The target was a DUF2007 domain-containing protein from Bacillota.

Target sequence: MWTVVYIAPNRNVAESLKTVLASEGLLVMLRPIGVPHLGEFGAVEILVPESEVEEAMEILNSSVR

Starting antibody Fv: VH: EVQLVQSGAEVKKPGSSVKVSCKASGGIFRNFAISWVRQAPGQGLEWMGAIIVIFGTTNYAQKFQGRVTITADESTSTAYMELSSLRSEDTAVYYCARFVHTPEEDGYWGQGTLVTVSS VL: NFMLTQPHSVSESPGKTVTISCTRSSGSIRSRAVQWYQQRPGSAPTTVIYEYTKRPSGVPDRFSGSIDSSSNSASLTISGLKTEDEADYYCQSVDGSTKAWVFGGGTKLTVL

Predicted structure:
């Protein structure tokens, strides 16, 4: 089961955070949300498997700061 | 497509330092995580450390802590690895490698840089 | 801290199938993704499998990856062996506590 751990403001931020999580060996999925006419500029959800949620959030908190 | 191109071979004396460059072309360099891996003659792969370019955060293998420095320059799309206090056992091919997390990432490893440490 | 153990060498005939194992010594093989690298003699490594089972573009589908939780291992399977598959193969994962890459010792594949 995939769980949202972060909502990035755009695709560029989402890709950077995916790189952080994936470089530590976590499985990561990106899911765009919002308005179709914004395309790659809309918000993007970052999802991990439920078993990885706590660890993913610790990694993101230390990286985003 | 992404390519990683490294600086040329070096011959060094014990006690000196070497700095190897890894220039990326293609892709968005600030989104990269770059690892440095070495291979002594006839041996397997040994991880030295990595940098996450956008945050500038580094992580080093304990064996190399204090001797290795990994940096990145976004303006030139180039990562660097500097190894100090060289010994003869540091003779190896040094690779930069990009972590793969999508199928489009074809340029995953540089061509390698031979560093020879001899008296 | 853990080790990844691979057989030192394997061999098989062209057209046949070989499987190379990668066994994790402590902690679950499922805790961090496993990659596989091919290194032909005199060349830089190339990635043939990432995230346990996924192939980068350009890697033939005769290369496949799998996991066996009961033996705590990942495996690389190469079907329809070709002479150009003769290479060293390394598995790799990440130690979650140190964030370090851990490589297996490598497997020399000979295609006879």
């Amino acid at each position: 089961m995939w769980t949202v751990v972060y909502i990035a403001p755009n695709r560029n931020v989402a890709e950077s955070l995916k790189t952080v999580l994936a470089s530590e060996g976590l499985l990561v999925m990106l899911r765009p949300i919002g308005v179709p006419h914004l395309g790659e500029f809309g918000a993007v959800e970052i999802l991990v498997p439920e078993s990885e949620v706590e660890e993913a959030m610790e990694i993101l908190n230390s990286s985003v700061r | 497509e992404v390519q990683l191109v490294q600086s040329g071979a070096e011959v060094k004396k014990p006690g000196s330092s070497v700095k190897v460059s890894c220039k990326a072309s293609g892709g968005i360099f600030r989104n990269f995580a770059i690892s440095w891996v070495r291979q002594a003659p006839g041996q397997g792969l040994e991880w030295m450390g990595a940098i996450i370019v956008i945050f500038g955060t580094t992580n080093y293998a304990q064996k190399f802590q204090g001797r290795v420095t990994i940096t990145a320059d976004e303006s030139t799309s180039t990562a660097y690895m500097e190894l100090s206090s060289l010994r003869s056992e540091d003779t190896a091919v040094y690779y930069c490698a990009r972590f793969v997390h999508t199928p489009e990432e074809d340029g995953y490893w540089g061509q390698g840089t031979l560093v020879t440490v001899s008296s | 801290n853990f080790m990844l153990t691979q057989p030192h060498s394997v061999s098989e005939s062209p057209g046949k199938t070989v499987t190379i194992s990668c066994t994790r010594s402590s902690g679950s093989i499922r805790s961090r993704a496993v990659q596989w690298y091919q290194q032909r003699p005199g060349s830089a490594p190339t990635t043939v499998i990432y995230e346990y089972t996924k192939r980068p573009s350009g890697v033939p589908d005769r290369f496949s990856g799998s996991i066996d939780s009961s033996s705590n291992s990942a495996s690389l399977t190469i079907s329809g062996l070709k002479t150009e598959d003769e290479a060293d193969y390394y598995c790799q994962s990440v130690d979650g506590s140190t964030k370090a890459w851990v490589f297996g010792g490598g497997t020399k594949l000979t295609v006879l």

All structures and binding effects described here are computed estimates, which experiments would have to confirm.

Trial 1 made the edit H:I54W in CDR-H2 (H: and L: mark the binder's heavy and light chains, target residues have no prefix, and each chain is numbered sequentially). H:Ile54 had rested against Ser16, in a target helix. Following this edit, the binder was predicted to bind more strongly, and it became the reference, the best design so far and the basis for further edits. The tryptophan reached Asn12 and Val13 as well as Ser16, although H:Asn31 lost its hydrogen bond to Ser16. Wider coverage of the helix may have helped, but one comparison could not show that a large side chain was required.

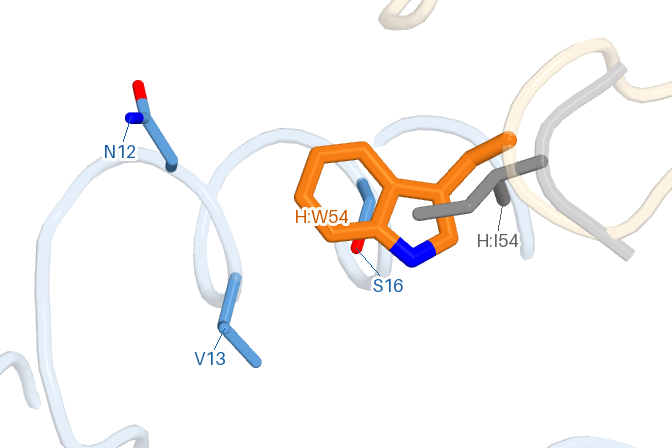
H:I54W, with the old side chain in gray, the new one in orange, and target residues Asn12, Val13 and Ser16 in blue. Throughout, dashed lines are the polar contacts of just the one model drawn; the text follows the consensus of the predictions, so the two can differ.

Trial 2 made H:R30S in CDR-H1, where the arginine had no lasting contact with the target. The edit was predicted to enhance affinity and was carried into the reference. The serine only grazed Ser16, but the neighboring H:Asn31 regained its hydrogen bond to that residue. The benefit may therefore have been indirect, with a smaller side chain letting the loop settle against the helix.

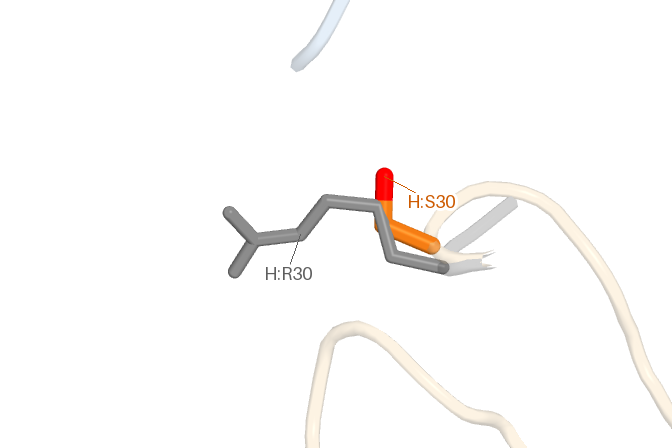
H:R30S, with no target residue near enough to be drawn.

Trial 3 combined H:W54I and H:F55Y. In the reference, H:Trp54 covered Asn12, Val13 and Ser16, while H:Phe55 lay against the hydrophobic Leu17 and Val20. This variant lost predicted affinity and was set aside. The tyrosine kept the phenylalanine's partners and added Ser63 and Val64, whereas the isoleucine reached only Ser16. Undoing the edit from trial 1 was a plausible cause, although the tyrosine's own effect could not be separated.

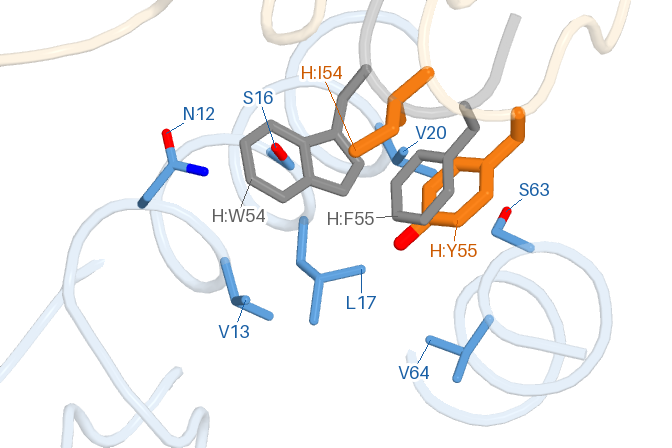
H:W54I and H:F55Y with target residues Asn12, Val13, Ser16, Leu17, Val20, Ser63 and Val64.

Trial 4 paired H:A33S in CDR-H1 with H:I52M in CDR-H2. The alanine had lightly touched Thr19 and Ser23, and the isoleucine Val20 and Ser23. With both edits, the binder was expected to bind more weakly, so the reference stood. The methionine pressed more closely on Val20 and Ser23, the serine remained marginal, and H:His101 gained packing against Thr19. These added contacts did not explain the loss, and neither edit could be blamed alone.

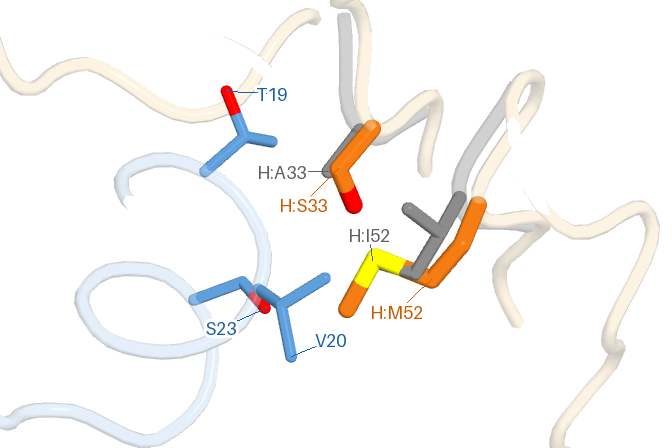
H:A33S and H:I52M with target residues Thr19, Val20 and Ser23.

Trial 5 made H:W54L, replacing the ring that spanned Asn12, Val13 and Ser16. The prediction classed the edit as affinity-reducing, and the tryptophan stayed. Leucine made only glancing contact with Ser16. Like isoleucine, it seemed to suit this site less well than tryptophan, though the cause could have been its shape as much as its size.

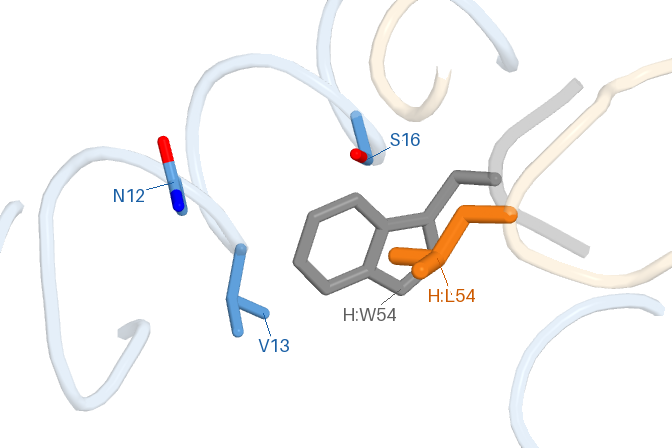
H:W54L with target residues Asn12, Val13 and Ser16.

Trial 6 made H:F99E in CDR-H3, where the phenylalanine had leaned on Ala22 and Ser23. The variant roughly kept its computed affinity, and the reference was unchanged. The glutamate still met Ser23, but H:Asn31 lost its hydrogen bond to Ser16, and H:His101 lost both its packing against Lys18 and its hydrogen bond to Thr19. That so much could change at little cost suggested that these interactions contributed only modestly.

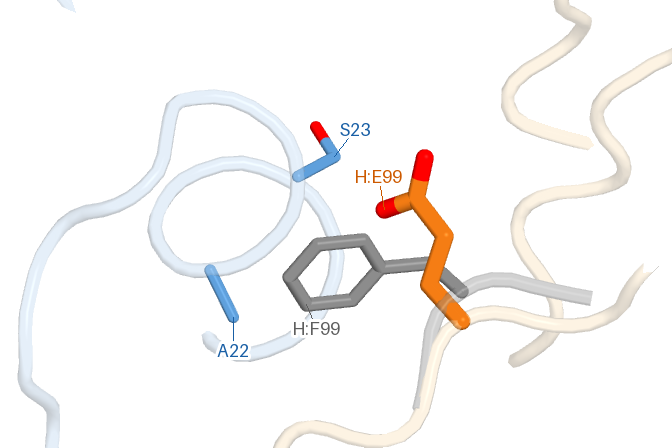
H:F99E with target residues Ala22 and Ser23.

Trial 7 made H:F55T, removing the ring that lay against Leu17 and Val20. After this edit, the binder was predicted to bind about as strongly as before, and the reference retained phenylalanine. The threonine merely brushed Val20. An aromatic ring on a hydrophobic patch can look essential in a structure, yet this one appeared dispensable.

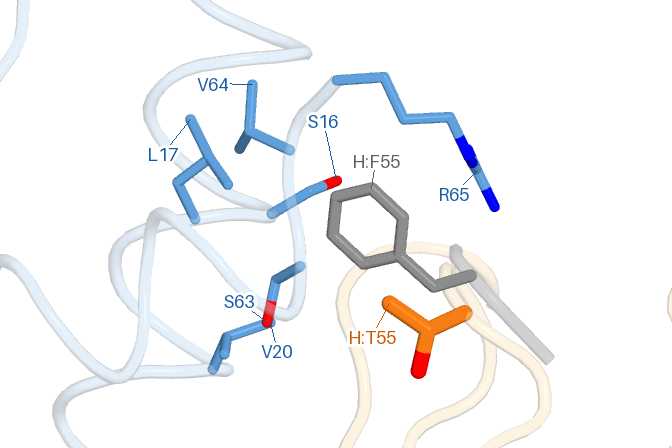
H:F55T with target residues Ser16, Leu17, Val20, Ser63, Val64 and Arg65.

Trial 8 made H:W54V, again replacing the tryptophan over Asn12, Val13 and Ser16. The edit was computed to be about neutral for affinity and was not adopted. Valine hardly reached Ser16, much like leucine in trial 5, yet it carried no similar penalty. Contact area alone therefore could not account for the preferences at this position, and the contacts left valine's tolerance unexplained.

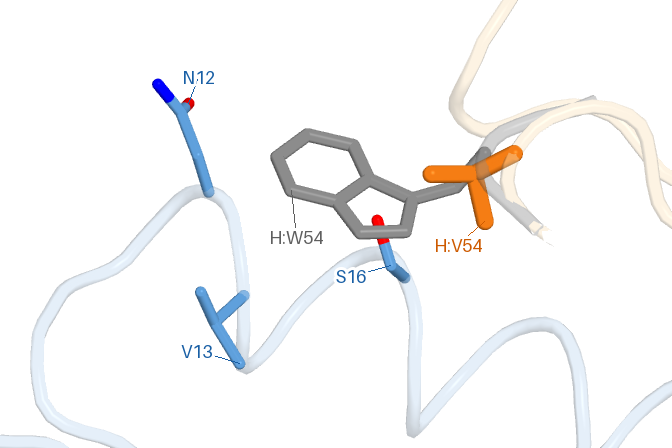
H:W54V with target residues Asn12, Val13 and Ser16.

Trial 9 made L:S31G in CDR-L1, where the serine had skimmed Gly25, Leu26 and Glu55. The variant held about the same modelled affinity, leaving the reference as it was. Glycine made the same faint contacts, so the serine's hydroxyl group probably added little.

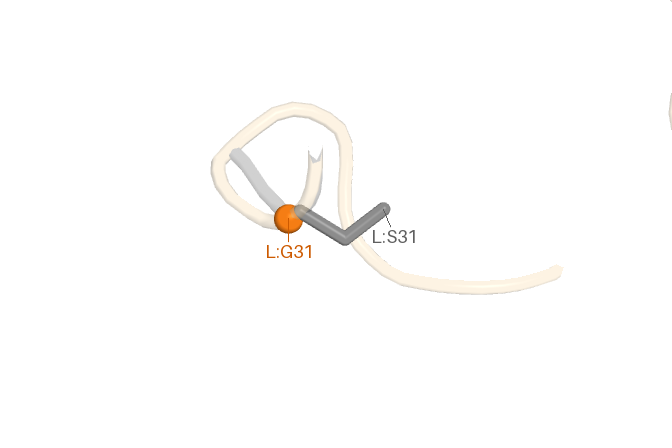
L:S31G, with no target residue close enough to be shown.

Trial 10 made L:K99E in CDR-L3. The lysine had lain alongside Glu24 and formed a salt bridge with it. Following the edit, the binder was predicted to bind far more weakly, and the lysine was retained. The variant could not be placed reliably on the target, so its contacts were unknown. The likely cause was charge reversal, which would replace an attraction to Glu24 with repulsion between two carboxylates.

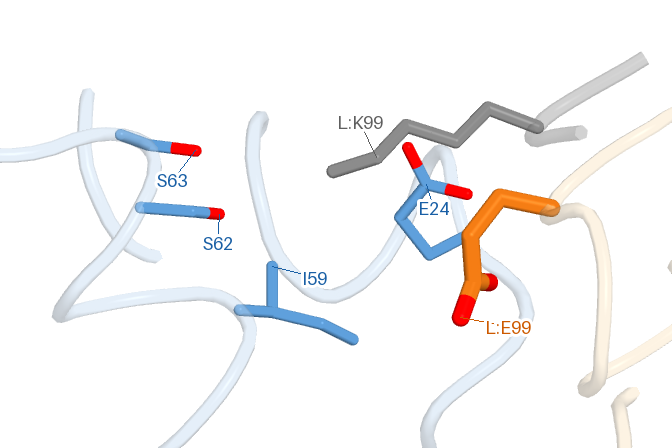
L:K99E with target residues Glu24, Ile59, Ser62 and Ser63.

Trial 11 made L:R32W in CDR-L1. The arginine had hydrogen-bonded to the backbone of Glu24, packed against the loop residues Gly25 and Leu26, and formed a salt bridge with Glu55. The edit was predicted to reduce affinity sharply and was discarded. No dependable binding arrangement emerged. Tryptophan offers a broad surface but lacks arginine's charge and flexible reach, so it probably could not serve both the loop backbone and Glu55.

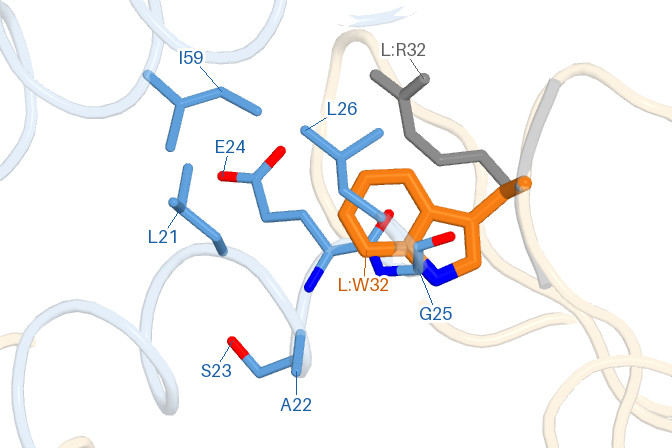
L:R32W laid onto the reference's pose, with target residues Leu21 through Leu26 and Ile59.

Trial 12 combined H:H101L in CDR-H3 with L:W101H in CDR-L3. H:His101 had packed against Lys18 and hydrogen-bonded to Thr19, while L:Trp101 had only just reached Ser23. The variant gained predicted affinity and became the reference. H:Leu101 rested on Thr19, and L:His101 made a hydrogen bond to the backbone of Ser23. Either the new polar anchor or the nonpolar contact with threonine could have helped, and the paired edits did not reveal which.

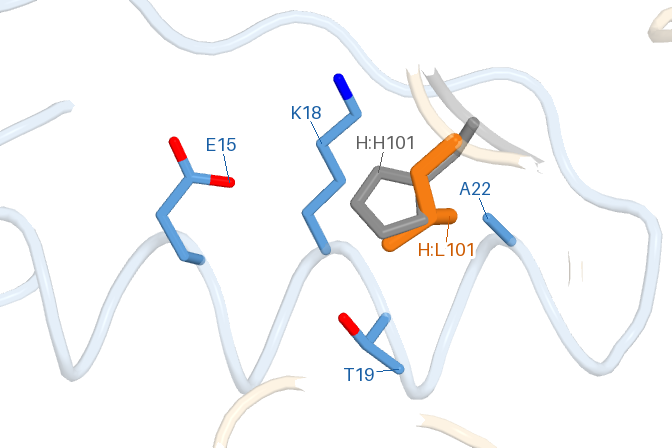
H:H101L with target residues Glu15, Lys18, Thr19 and Ala22.

Trial 13 made H:E105D in CDR-H3, at a glutamate with no persistent target contact. With this edit, the binder was expected to bind about as strongly as the reference, which remained in place. The aspartate also made no lasting contact, although L:Tyr52 came to rest against Leu27. Shortening a side chain outside the interface while preserving its charge presumably changed little that mattered.

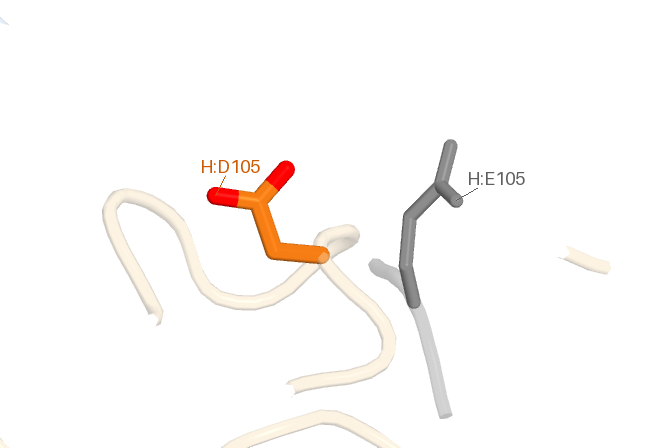
H:E105D, with no target residue within drawing distance.

Trial 14 repeated H:W54V on the updated reference, in which the tryptophan contacted Asn12 and Ser16. The prediction was again roughly affinity-neutral, and the edit was not carried forward. Valine touched Ser16 only lightly. The agreement with trial 8 suggested that its tolerance held with or without the two edits from trial 12.

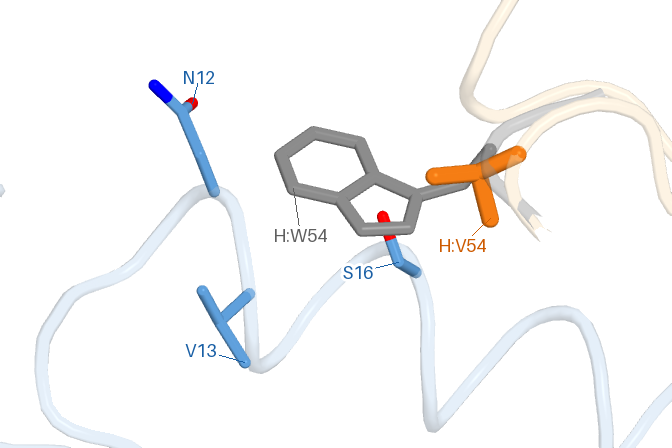
H:W54V beside target residues Asn12, Val13 and Ser16.

Trial 15 paired H:I52H with L:R32N. H:Ile52 had sat against Val20, and L:Arg32 had engaged the Glu24 backbone, Gly25, Leu26 and Glu55. The variant lost a great deal of predicted affinity and was dropped. Its position on the target was too uncertain for contacts to be assigned. Asparagine is short and uncharged, so loss of the arginine's interactions was a likely cause, consistent with trial 11. Placing a polar histidine beside Val20 may also have contributed.

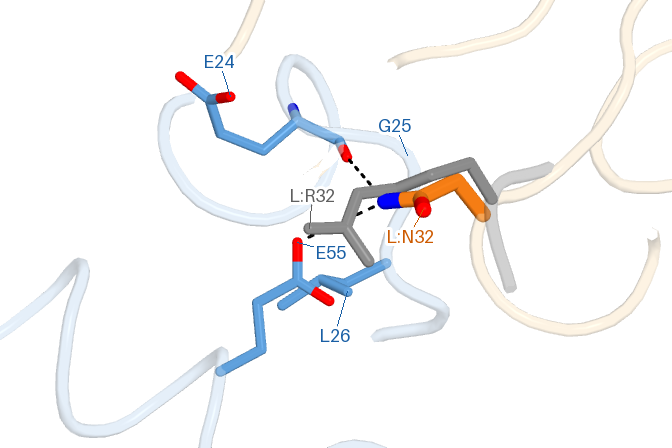
L:R32N with target residues Glu24, Gly25, Leu26 and Glu55.

Trial 16 combined H:N31W with H:F55Y. H:Asn31 had made a backbone hydrogen bond to Thr19, and H:Phe55 had contacted Leu17, Val20 and Ser63. Following these edits, the binder was predicted to bind more strongly, and both entered the reference. H:Trp31 kept the backbone bond, spread across Arg11, Asn12 and Glu15, and hydrogen-bonded to Asn12. H:Tyr55 lay against Ser16, Leu17 and Val20. An indole ring can cover the carbon-rich parts of polar side chains while donating a hydrogen bond, which may have suited this end of the helix. Neither edit was tested alone, however, so the gain belonged to the pair.

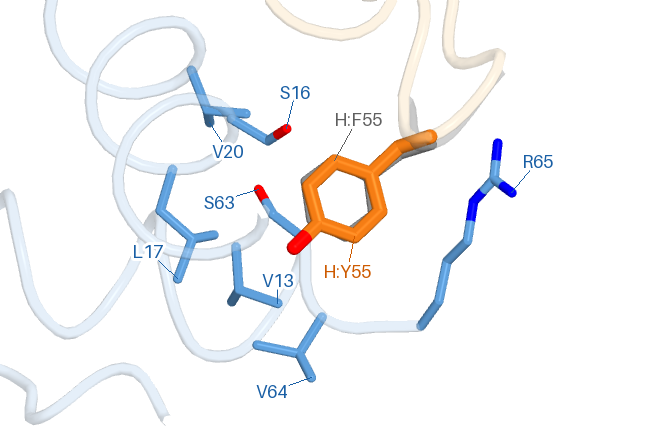
H:F55Y with target residues Val13, Ser16, Leu17, Val20, Ser63, Val64 and Arg65.

Trial 17 made H:F32R in CDR-H1, where the phenylalanine had only slight contact with Thr19. The edit was computed to be strongly affinity-reducing, and the reference was kept. Arginine touched Thr19 just as lightly, so the contacts did not explain the loss. One possibility was that the phenylalanine supported the shape of the loop carrying H:Trp31, a role that a flexible, charged side chain might fill poorly.

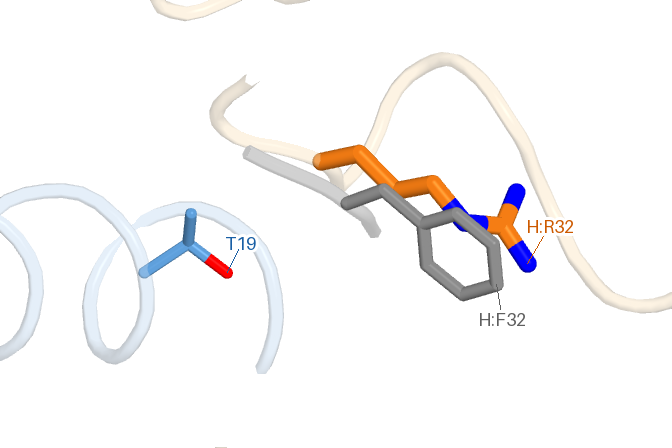
H:F32R with target residue Thr19.

The best design overall came from trial 16 and carried H:R30S, H:N31W, H:I54W, H:F55Y, H:H101L and L:W101H. It was predicted to bind far better than the starting antibody, and its interface was modelled with confidence.

Final design: VH: EVQLVQSGAEVKKPGSSVKVSCKASGGIFSWFAISWVRQAPGQGLEWMGAIIVWYGTTNYAQKFQGRVTITADESTSTAYMELSSLRSEDTAVYYCARFVLTPEEDGYWGQGTLVTVSS VL: NFMLTQPHSVSESPGKTVTISCTRSSGSIRSRAVQWYQQRPGSAPTTVIYEYTKRPSGVPDRFSGSIDSSSNSASLTISGLKTEDEADYYCQSVDGSTKAHVFGGGTKLTVL

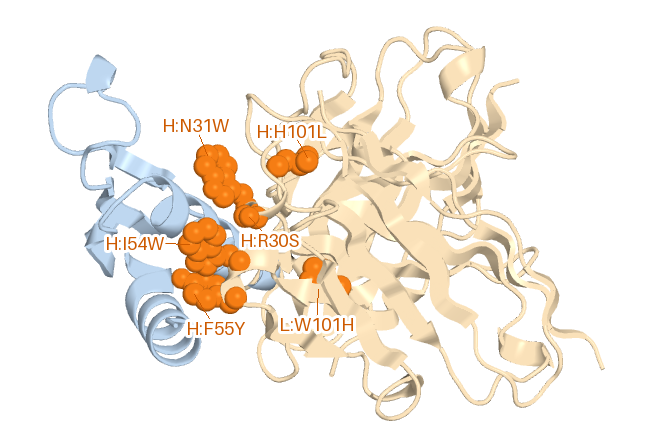
The whole final complex, with the target in pale blue, the binder in pale orange, and side chains that differ from the start as orange spheres.

The predictions favored a binder that met the target's Glu24 and Glu55 with positive side chains, namely L:Lys99 and L:Arg32. Around these anchors, the light chain held the target backbone through hydrogen bonds from L:Arg32 to Glu24, L:Ala33 to Gly25 and L:His101 to Ser23, with L:Val94 packed against Glu24 and L:Glu51 against Leu27. The histidine was favored in combination with H:Leu101.

Along the helix from Arg11 to Ser23, the predictions favored H:Trp31 together with H:Tyr55, a small serine at H:30, and tryptophan at H:54, while the nonpolar H:Ile52 and H:Val100 covered Val20, Ala22 and Ser23. This side allowed some latitude, since valine at H:54, threonine at H:55 and glutamate at H:99 were each tolerated where tested. The changes most to be avoided were charge reversal at L:99, loss of the arginine at L:32, and arginine in place of H:Phe32. Leucine or isoleucine at H:54 and the pairing of H:A33S with H:I52M were also predicted to weaken binding.